User: A binder for this site has to cover exposed hydrocarbon on a surface crowded with both positive and negative charges. The target is a cyclase family protein from Flavobacteriales.

Target sequence: MLTYLSHVLDENTPSYGDRDRLKIAPKSTIVDGVGANTSTITFTNNHMGTHMDTPFHFCDNGKKTPEYSASELYFDKVALIDIPCEGAKLIQISDLDLRNVSNETDLLLIRTGYEKWRSNDKYHNDNPGLAPEIASYLREEFPNIRAVGFDFISLTSWKHREEGRLSHRAFLCGENPIVVLEDVALEGLTSEPEWAMVAPLRTIDGNGGPVTIIASV

Starting minibinder, 94 residues: GDDDDGGGSQPDPTIKIDGQNYEPAFFVEYDKEKKKYNVIFFGLNLDTSKLYTFKVASFKSEKKAEKLRKELVKKLDNKDFVKEYLKKAKKANQ

In silico complex, binder last:
């Protein structure tokens, strides 16, 4: 059965630090006697909603959104781990329970339960993050990983911003980038997906951007 | 991305060593098993993705760890200082 792992975009879509807004407004309506319903959609930042960070986001020489082939954004060895978080926490290697994760994994999904706060200020000002060492650890122990995804607003905890910038570069920079999927919808998953497809909005010179994520469960 | 602070396109410090670009940093991490705050040097090779770390000191007090971290961060613009810590970190990560 196919399911979405990406949130519906609406004007309540949260942003890192509550700094950005998504606006959706009717442009024409059938009710007003125009032949079609159309809308304008305005992002103040392309890193909103369920979105992908590419290397270009933090590395000026990094790979850009349209340079990823569709096959590079298809994942057929998906793992799901649960790490309950109730507040700001820099998730460290010692917090990861990877005992049942195959070394063939190409996408690691981290579910913290933070999705329950998605309409609350806590989601953007008290969020967890990932420590920089996790990037190196995953590369060493799970060499097929090409992406990580999680159910909180950012790789960077609002309360650990300097560490978060290093973490972004640790994941995204260099010869072995790991794509980062932020604000992923994981609450409804009852089993690990068999596969996932990540479909970004493919803008020229893109540094990432909104994604639709489809998974088979 | 989303932690890109809207006033800050200022690059984090980088230092070129032997033709490769490194981002050095110091952070405090809590070790919950030993109940101590570790001051850790990080040397990220931006070209190879390799991260080198070195535990500088451990304190029971977060305040003492943070004080040392702040003092060390002031020296990150000194190439010889960074090279010394990077050498230690590479040896420790062998």
């Amino acid at each position: 059965m196919l399911t979405y792992l990406s949130h519906v975009l609406d004007e309540n879509t949260p942003s890192y630090g509550d700094r950005d807004r998504l606006k959706i407004a009717p442009k024409s309506t059938i009710v007003d006697g125009v032949g079609a319903n159309t809308s304008t959609i305005t992002f103040t930042n392309n890193h909103m909603g369920t979105h992908m960070d590419t290397p270009f986001h933090f590395c000026d020489n990094g790979k850009k959104t349209p340079e990823y082939s569709a096959s590079e954004l298809y994942f057929d060895k998906v793992a799901l781990i649960d790490i309950p978080c109730e507040g700001a926490k820099l998730i460290q290697i010692s917090d990861l329970d990877l005992r049942n994760v195959s070394n063939e994994t190409d996408l690691l999904l981290i579910r913290t339960g933070y999705e329950k706060w998605r309409s609350n200020d806590k989601y953007h000002n008290d969020n967890p993050g990932l420590a920089p060492e996790i990037a190196s650890y995953l590369r060493e122990e799970f060499p097929n990983i090409r992406a990580v995804g999680f159910d909180f607003i950012s790789l960077t905890s609002w309360k650990h911003r300097e560490e978060g910038r290093l973490s972004h570069r640790a994941f995204l920079c260099g010869e072995n980038p790991i794509v980062v999927l932020e604000d992923v919808a994981l609450e409804g998953l009852t089993s690990e997906p068999e596969w996932a497809m990540v479909a970004p909005l493919r803008t020229i010179d893109g540094n990432g951007g909104p994604v639709t994520i489809i998974a088979s469960v | 991305g989303d932690d890109d602070d809207g006033g800050g396109s200022q690059p984090d410090p980088t230092i070129k060593i032997d033709g490769q670009n490194y981002e050095p940093a110091f952070f405090v991490e809590y070790d919950k098993e030993k109940k101590k705050y570790n001051v850790i040097f990080f040397g990220l090779n931006l070209d190879t993705s390799k991260l080198y770390t070195f535990k500088v000191a451990s304190f029971k007090s977060e305040k003492k760890a943070e004080k040392l971290r702040k003092e060390l961060v002031k020296k990150l613009d000194n190439k010889d200082f960074v090279k010394e810590y990077l050498k230690k970190a590479k040896k420790a990560n062998q």

What is the evidence here?

Reply: All structures and binding effects are computed, not measured. Each trial modifies the incumbent, the best design so far.

User: Does the D4Y, V28M, E29A, F42Y variant outperform the starting design?

Reply: No, it is predicted to underperform. Binder Tyr42 keeps phenylalanine's packing against target Pro132, Glu133 and Leu166, adding a hydrogen bond to Glu133. Tyr4 trades target Arg19 for Asn45, while Met28 and Ala29 make no lasting contact. These changes don't explain the decline.

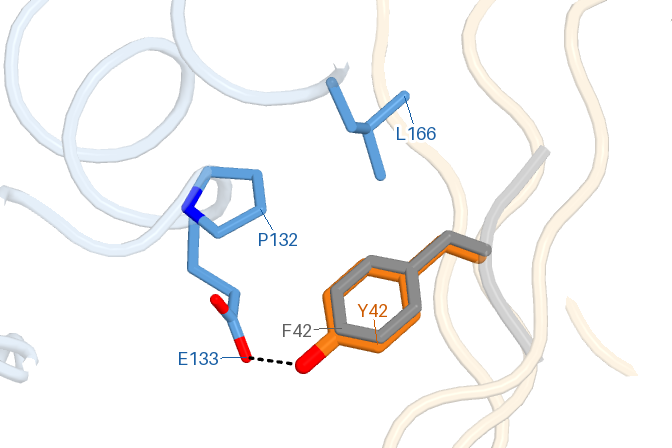
F42Y beside target Pro132, Glu133 and Leu166, with the old side chain gray, the new one orange and target residues blue. In every panel, a dashed line is a polar contact in that particular model; some don't hold up in repeat predictions, and the text doesn't count them.

User: Would G1D, I40S, L46I and L51F make binding weaker or stronger?

Reply: Far weaker, by prediction, with no reliable bound arrangement. Binder Leu46 originally rests against target Arg169 and Cys173, and Leu51 against Pro132 and Glu133. Altered shapes may fit poorly there, but the Gly1 and Ile40 substitutions could also contribute.

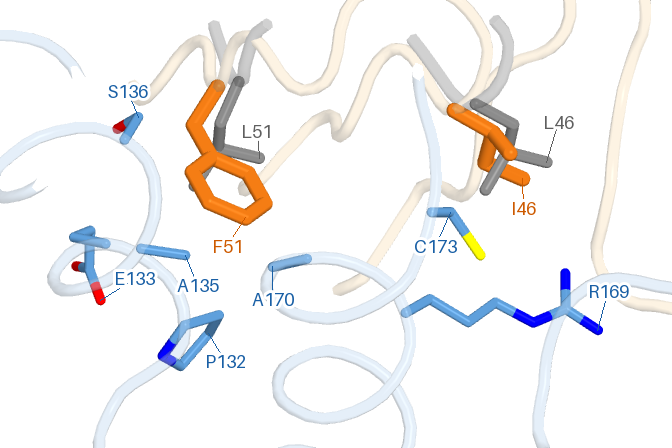
L51F and L46I with target Pro132, Glu133, Arg169 and Cys173.

User: Do G1V and D47K strengthen the binder's hold?

Reply: No, predicted binding stays roughly where it was. Val1 loses glycine's hydrogen bond to target His57. Binder loop position 47 bonds to target Glu175 backbone to backbone, which probably explains why it tolerates a charge reversal.

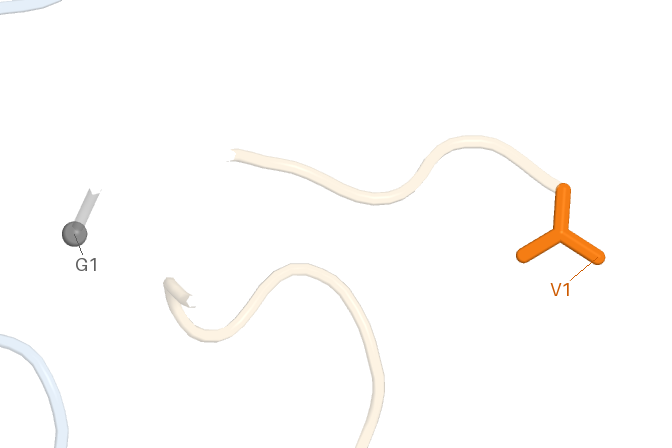
G1V, with the old binder laid onto the new pose and no target residue near enough to draw.

User: Which direction does binding move with D4S and E29R?

Reply: Upward in the predictions, making this the incumbent. On the binder's second strand, Glu29 sits near the like-charged target Glu133. Arg29 instead forms salt bridges with Glu133 and Glu163 and lies against Leu90. Ser4 gives up a hydrogen bond to target Arg19, so turning repulsion into attraction is the likelier cause, though it isn't isolated.

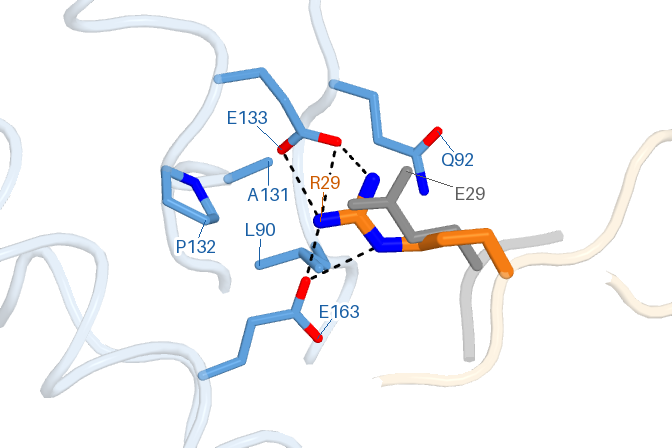
E29R with target Leu90, Glu133 and Glu163.

User: Does the variant with D2E and D5L beat the incumbent?

Reply: No, predicted performance is on par. In the binder's N-terminal tail, the longer Glu2 reaches target Tyr16 and Thr156, while Leu5 loses aspartate's faint contacts. This glycine-rich tail is probably too mobile for such contacts to matter much.

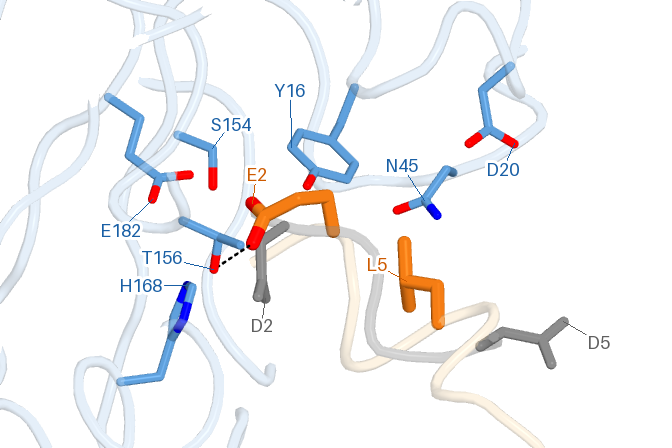
D2E and D5L with target residues including Tyr16 and Thr156.

User: Is binding weaker or stronger with F27I and D47N?

Reply: Probably neither; the predictions are roughly equal. The smaller Ile27 still lies against target Glu162 and Glu163 but loses Leu166, so the binder's ring here seems dispensable. Asn47 preserves the backbone bond to target Glu175.

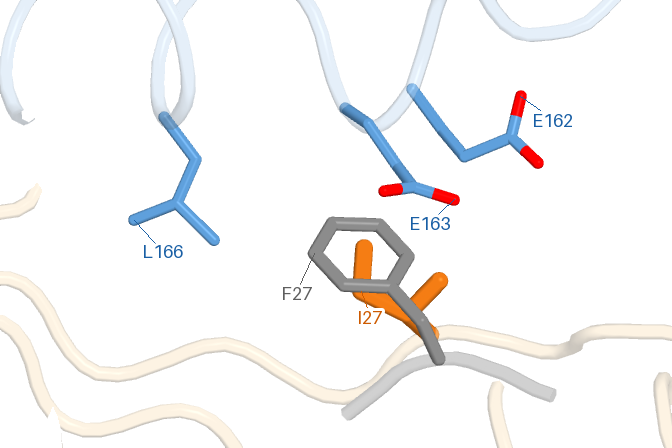
F27I with target Glu162, Glu163 and Leu166.

User: Do G6E and R29Y tighten the grip?

Reply: No, modelled binding gets weaker. Binder Tyr29 touches target Leu90 and Gln92 and hydrogen-bonds to Glu133, but a neutral ring cannot replace arginine's salt bridges. That is the likely cost, since Glu6 loses only a glancing contact with target Arg161.

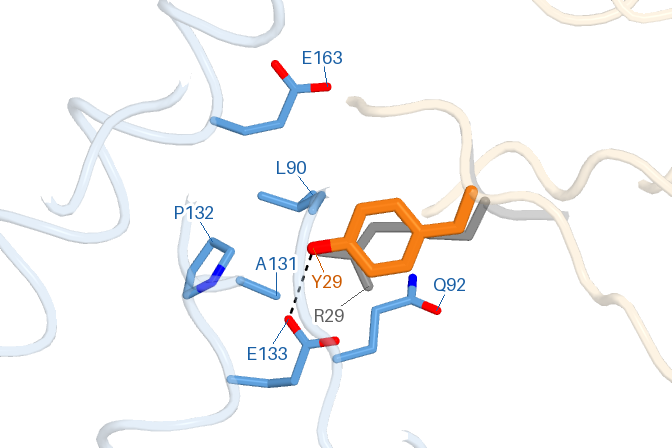
R29Y with target Leu90, Gln92, Glu133 and Glu163.

User: Where do D3V and S49G take binding?

Reply: Nowhere; the prediction stays flat. Binder Gly49 loses serine's hydrogen bonds to the target backbone around Glu175, but its own backbone bonds to Arg139, perhaps compensating. Binder Thr48 takes over the Glu175 backbone bond from Asp47, and Val3 trades target Tyr16 for Arg19.

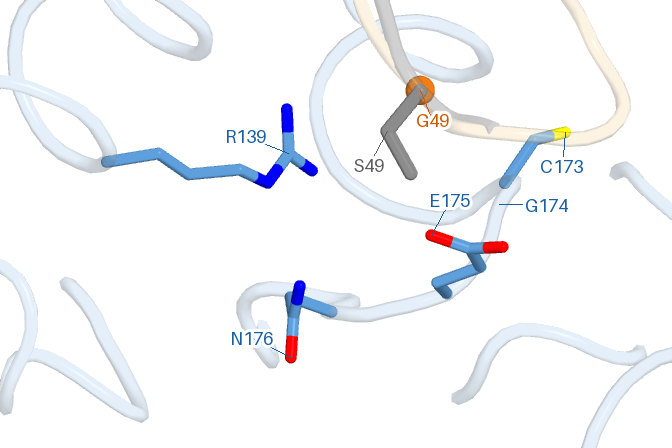
S49G with target Arg139, Cys173, Glu175 and Asn176.

User: Is the D3A, L44P, L51I, R69Q variant an improvement?

Reply: No, it is predicted to underperform badly, with no dependable pose. In the incumbent, Leu44 on the third strand covers target Leu166, Arg169 and Ala170. Proline shortens that side chain and removes a backbone hydrogen-bond donor that strands often need. It is the main suspect, though the other substitutions cannot be cleared.

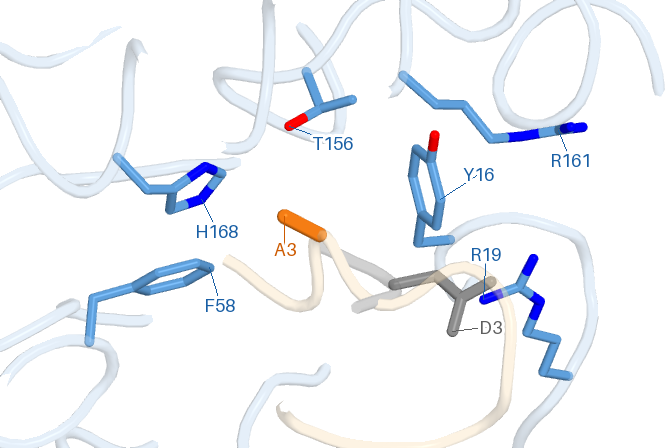
D3A with target residues including Tyr16, Arg19 and Arg161.

User: Would D3S with L51D bind more weakly or more strongly?

Reply: About equally, according to the predictions. On the binder's fourth strand, Asp51 gives up leucine's packing against target Pro132 and Glu133 but hydrogen-bonds to Ser136, so a polar contact can apparently substitute. Ser3 loses target Tyr16 and only brushes Asn45.

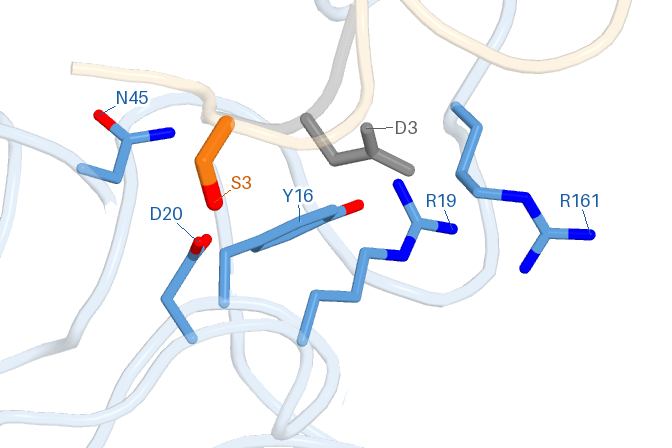
D3S with target Tyr16, Arg19 and Asn45.

User: Do G1H, D12Y, L44S and L51Y strengthen binding?

Reply: No, predicted binding falls sharply, and no credible pose emerges. The incumbent's Gly1 bonds to target His47, His51, Asp53 and Glu182, and its Asp12 pairs with Arg165 and Arg169. Tyr12 removes that charge, Ser44 removes hydrophobic bulk, and His1 and Tyr51 need more room. Any could contribute.

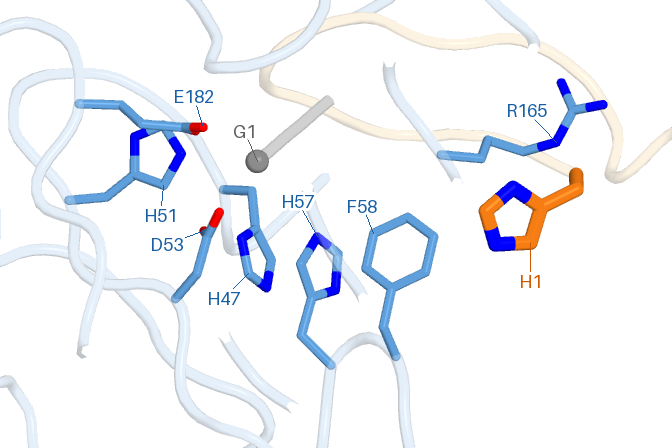
G1H, with the variant laid onto the earlier design's pose, near target His47, His51, Asp53 and Glu182.

User: Which way does binding go with F27W and L44R?

Reply: Steeply downward in the model, without a trustworthy pose. Binder Arg44 would put a positive charge on the hydrophobic patch at target Leu166 and Ala170, beside Arg169. Trp27 may also crowd the interface, but proline, serine and arginine at binder position 44 all accompany large losses, implicating the missing leucine.

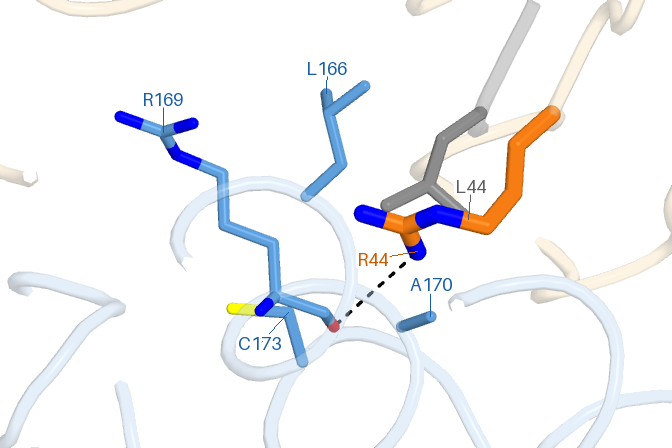
L44R with target Leu166, Arg169, Ala170 and Cys173.

User: Does the E23R, L51I variant outperform the incumbent?

Reply: No, it is expected to underperform. On the binder's second strand, Arg23 still touches target Leu166 but loses glutamate's salt bridge to Arg169. Ile51 retains the packing on target Pro132 and Glu133, making the charge reversal the more plausible cause.

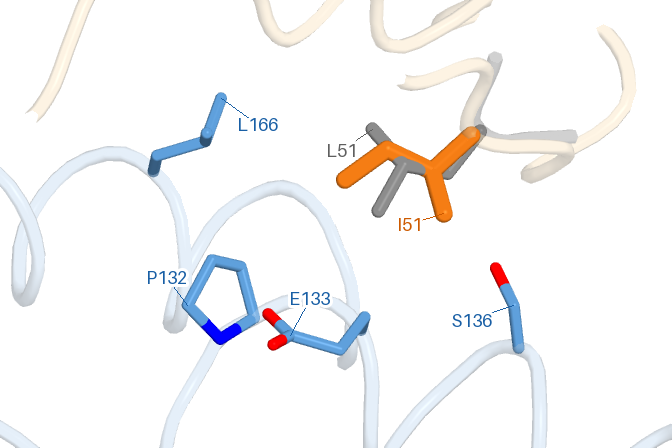
L51I with target Pro132, Glu133 and Ser136.

User: Would S9K, E23D, S49G and K79P weaken or strengthen binding?

Reply: Strengthen it, the predictions say, and all four carry forward into the new incumbent. Binder Asp23 pairs with both target Arg165 and Arg169, where glutamate pairs only with Arg169. Binder Pro13 and Thr14 also engage these arginines, while Asp12 releases Arg165. Gly49 merely grazes the target, and Lys9 and Pro79 make no lasting contact. The rearranged charge network may help, but no substitution is isolated.

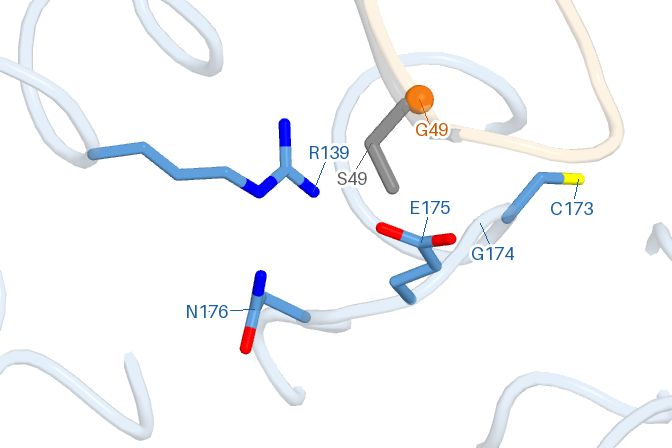
S49G with target Arg139, Cys173, Gly174 and Glu175.

User: Do D5G, D12S, A25Y and R29K improve the hold?

Reply: No, computed binding gets much weaker. Binder Lys29 keeps the salt bridges to target Glu133 and Glu163 but loses Leu90. Ser12 loses the bridge to target Arg169, and binder Pro13, Thr14 and Asp23 lose arginine contacts too. Gly5 leaves target Tyr16, while Tyr25 gains packing on Glu162 and Leu166. The disrupted arginine network is a plausible cause.

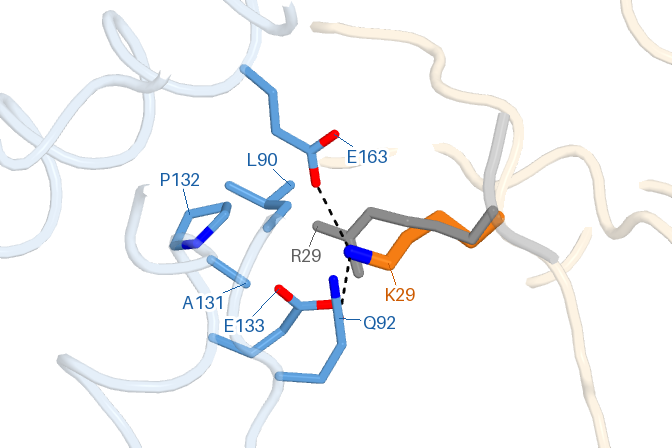
R29K with target Leu90, Gln92, Glu133 and Glu163.

User: How does binding shift with D5N, G6Q, D23E and A25K?

Reply: It stays flat in the predictions. Binder Glu23 loses target Arg165, but Asp12 regains it. Lys25 pairs with target Glu162 yet sits near the like-charged Arg165, and Asn5 and Gln6 make no lasting contact. Either acid seems workable at binder position 23.

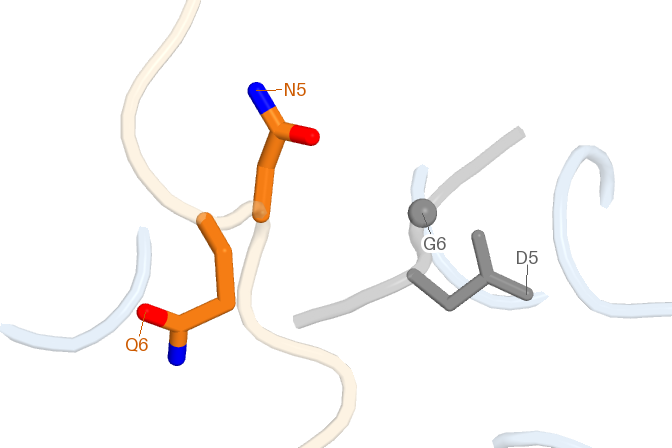
D5N and G6Q, with the old binder laid onto the new pose and no target residue near enough to draw.

User: Does the G1Y, D3N, R29H, T48L variant do better than the incumbent?

Reply: No, it is predicted to do worse. Binder His29 touches target Leu90 and hydrogen-bonds to Glu163 but, being shorter and mostly neutral, forms no salt bridges. Leu48 loses the backbone bond to target Glu175, while Tyr1 and Asn3 only skim the surface. Both losses could matter.

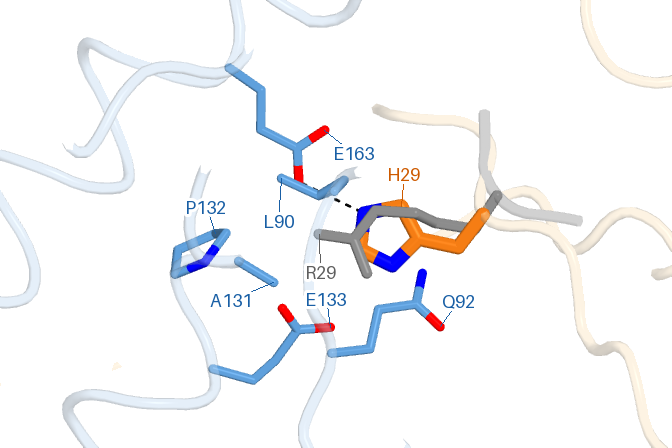
R29H with target Leu90, Glu133 and Glu163.

User: Which design comes out best?

Reply: The one carrying D4S, S9K, E23D, E29R, S49G and K79P. It is predicted to bind better than the start, with a confidently modelled interface.

Final sequence: GDDSDGGGKQPDPTIKIDGQNYDPAFFVRYDKEKKKYNVIFFGLNLDTGKLYTFKVASFKSEKKAEKLRKELVKKLDNPDFVKEYLKKAKKANQ

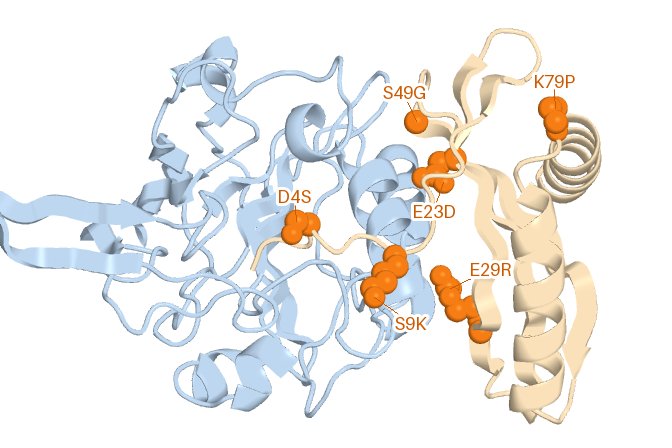
The final complex, with the target pale blue, the binder pale orange and side chains that differ from the start as orange spheres.

User: What does this target want from a binder?

Reply: The predictions favor a hydrophobic center flanked by matched charges. Binder Leu44 covers target Leu166 and Ala170, supported by Phe42, Leu46 and Phe27, for which isoleucine also serves. Arginine is preferred at binder position 29, pairing with target Glu133 and Glu163 while touching Leu90. On the other side, acids at binder positions 12 and 23 meet target Arg165 and Arg169.

The binder's loop around positions 47 and 48 holds target Glu175 through its backbone, so position 47 accepts varied side chains. Position 51 accepts leucine or aspartate, while tail contacts offer little evident gain.

Though drawn from combined substitutions, the predictions argue against replacing binder Leu44, removing the charge at 12 or 29, making 23 positive, or putting an aromatic ring at 51.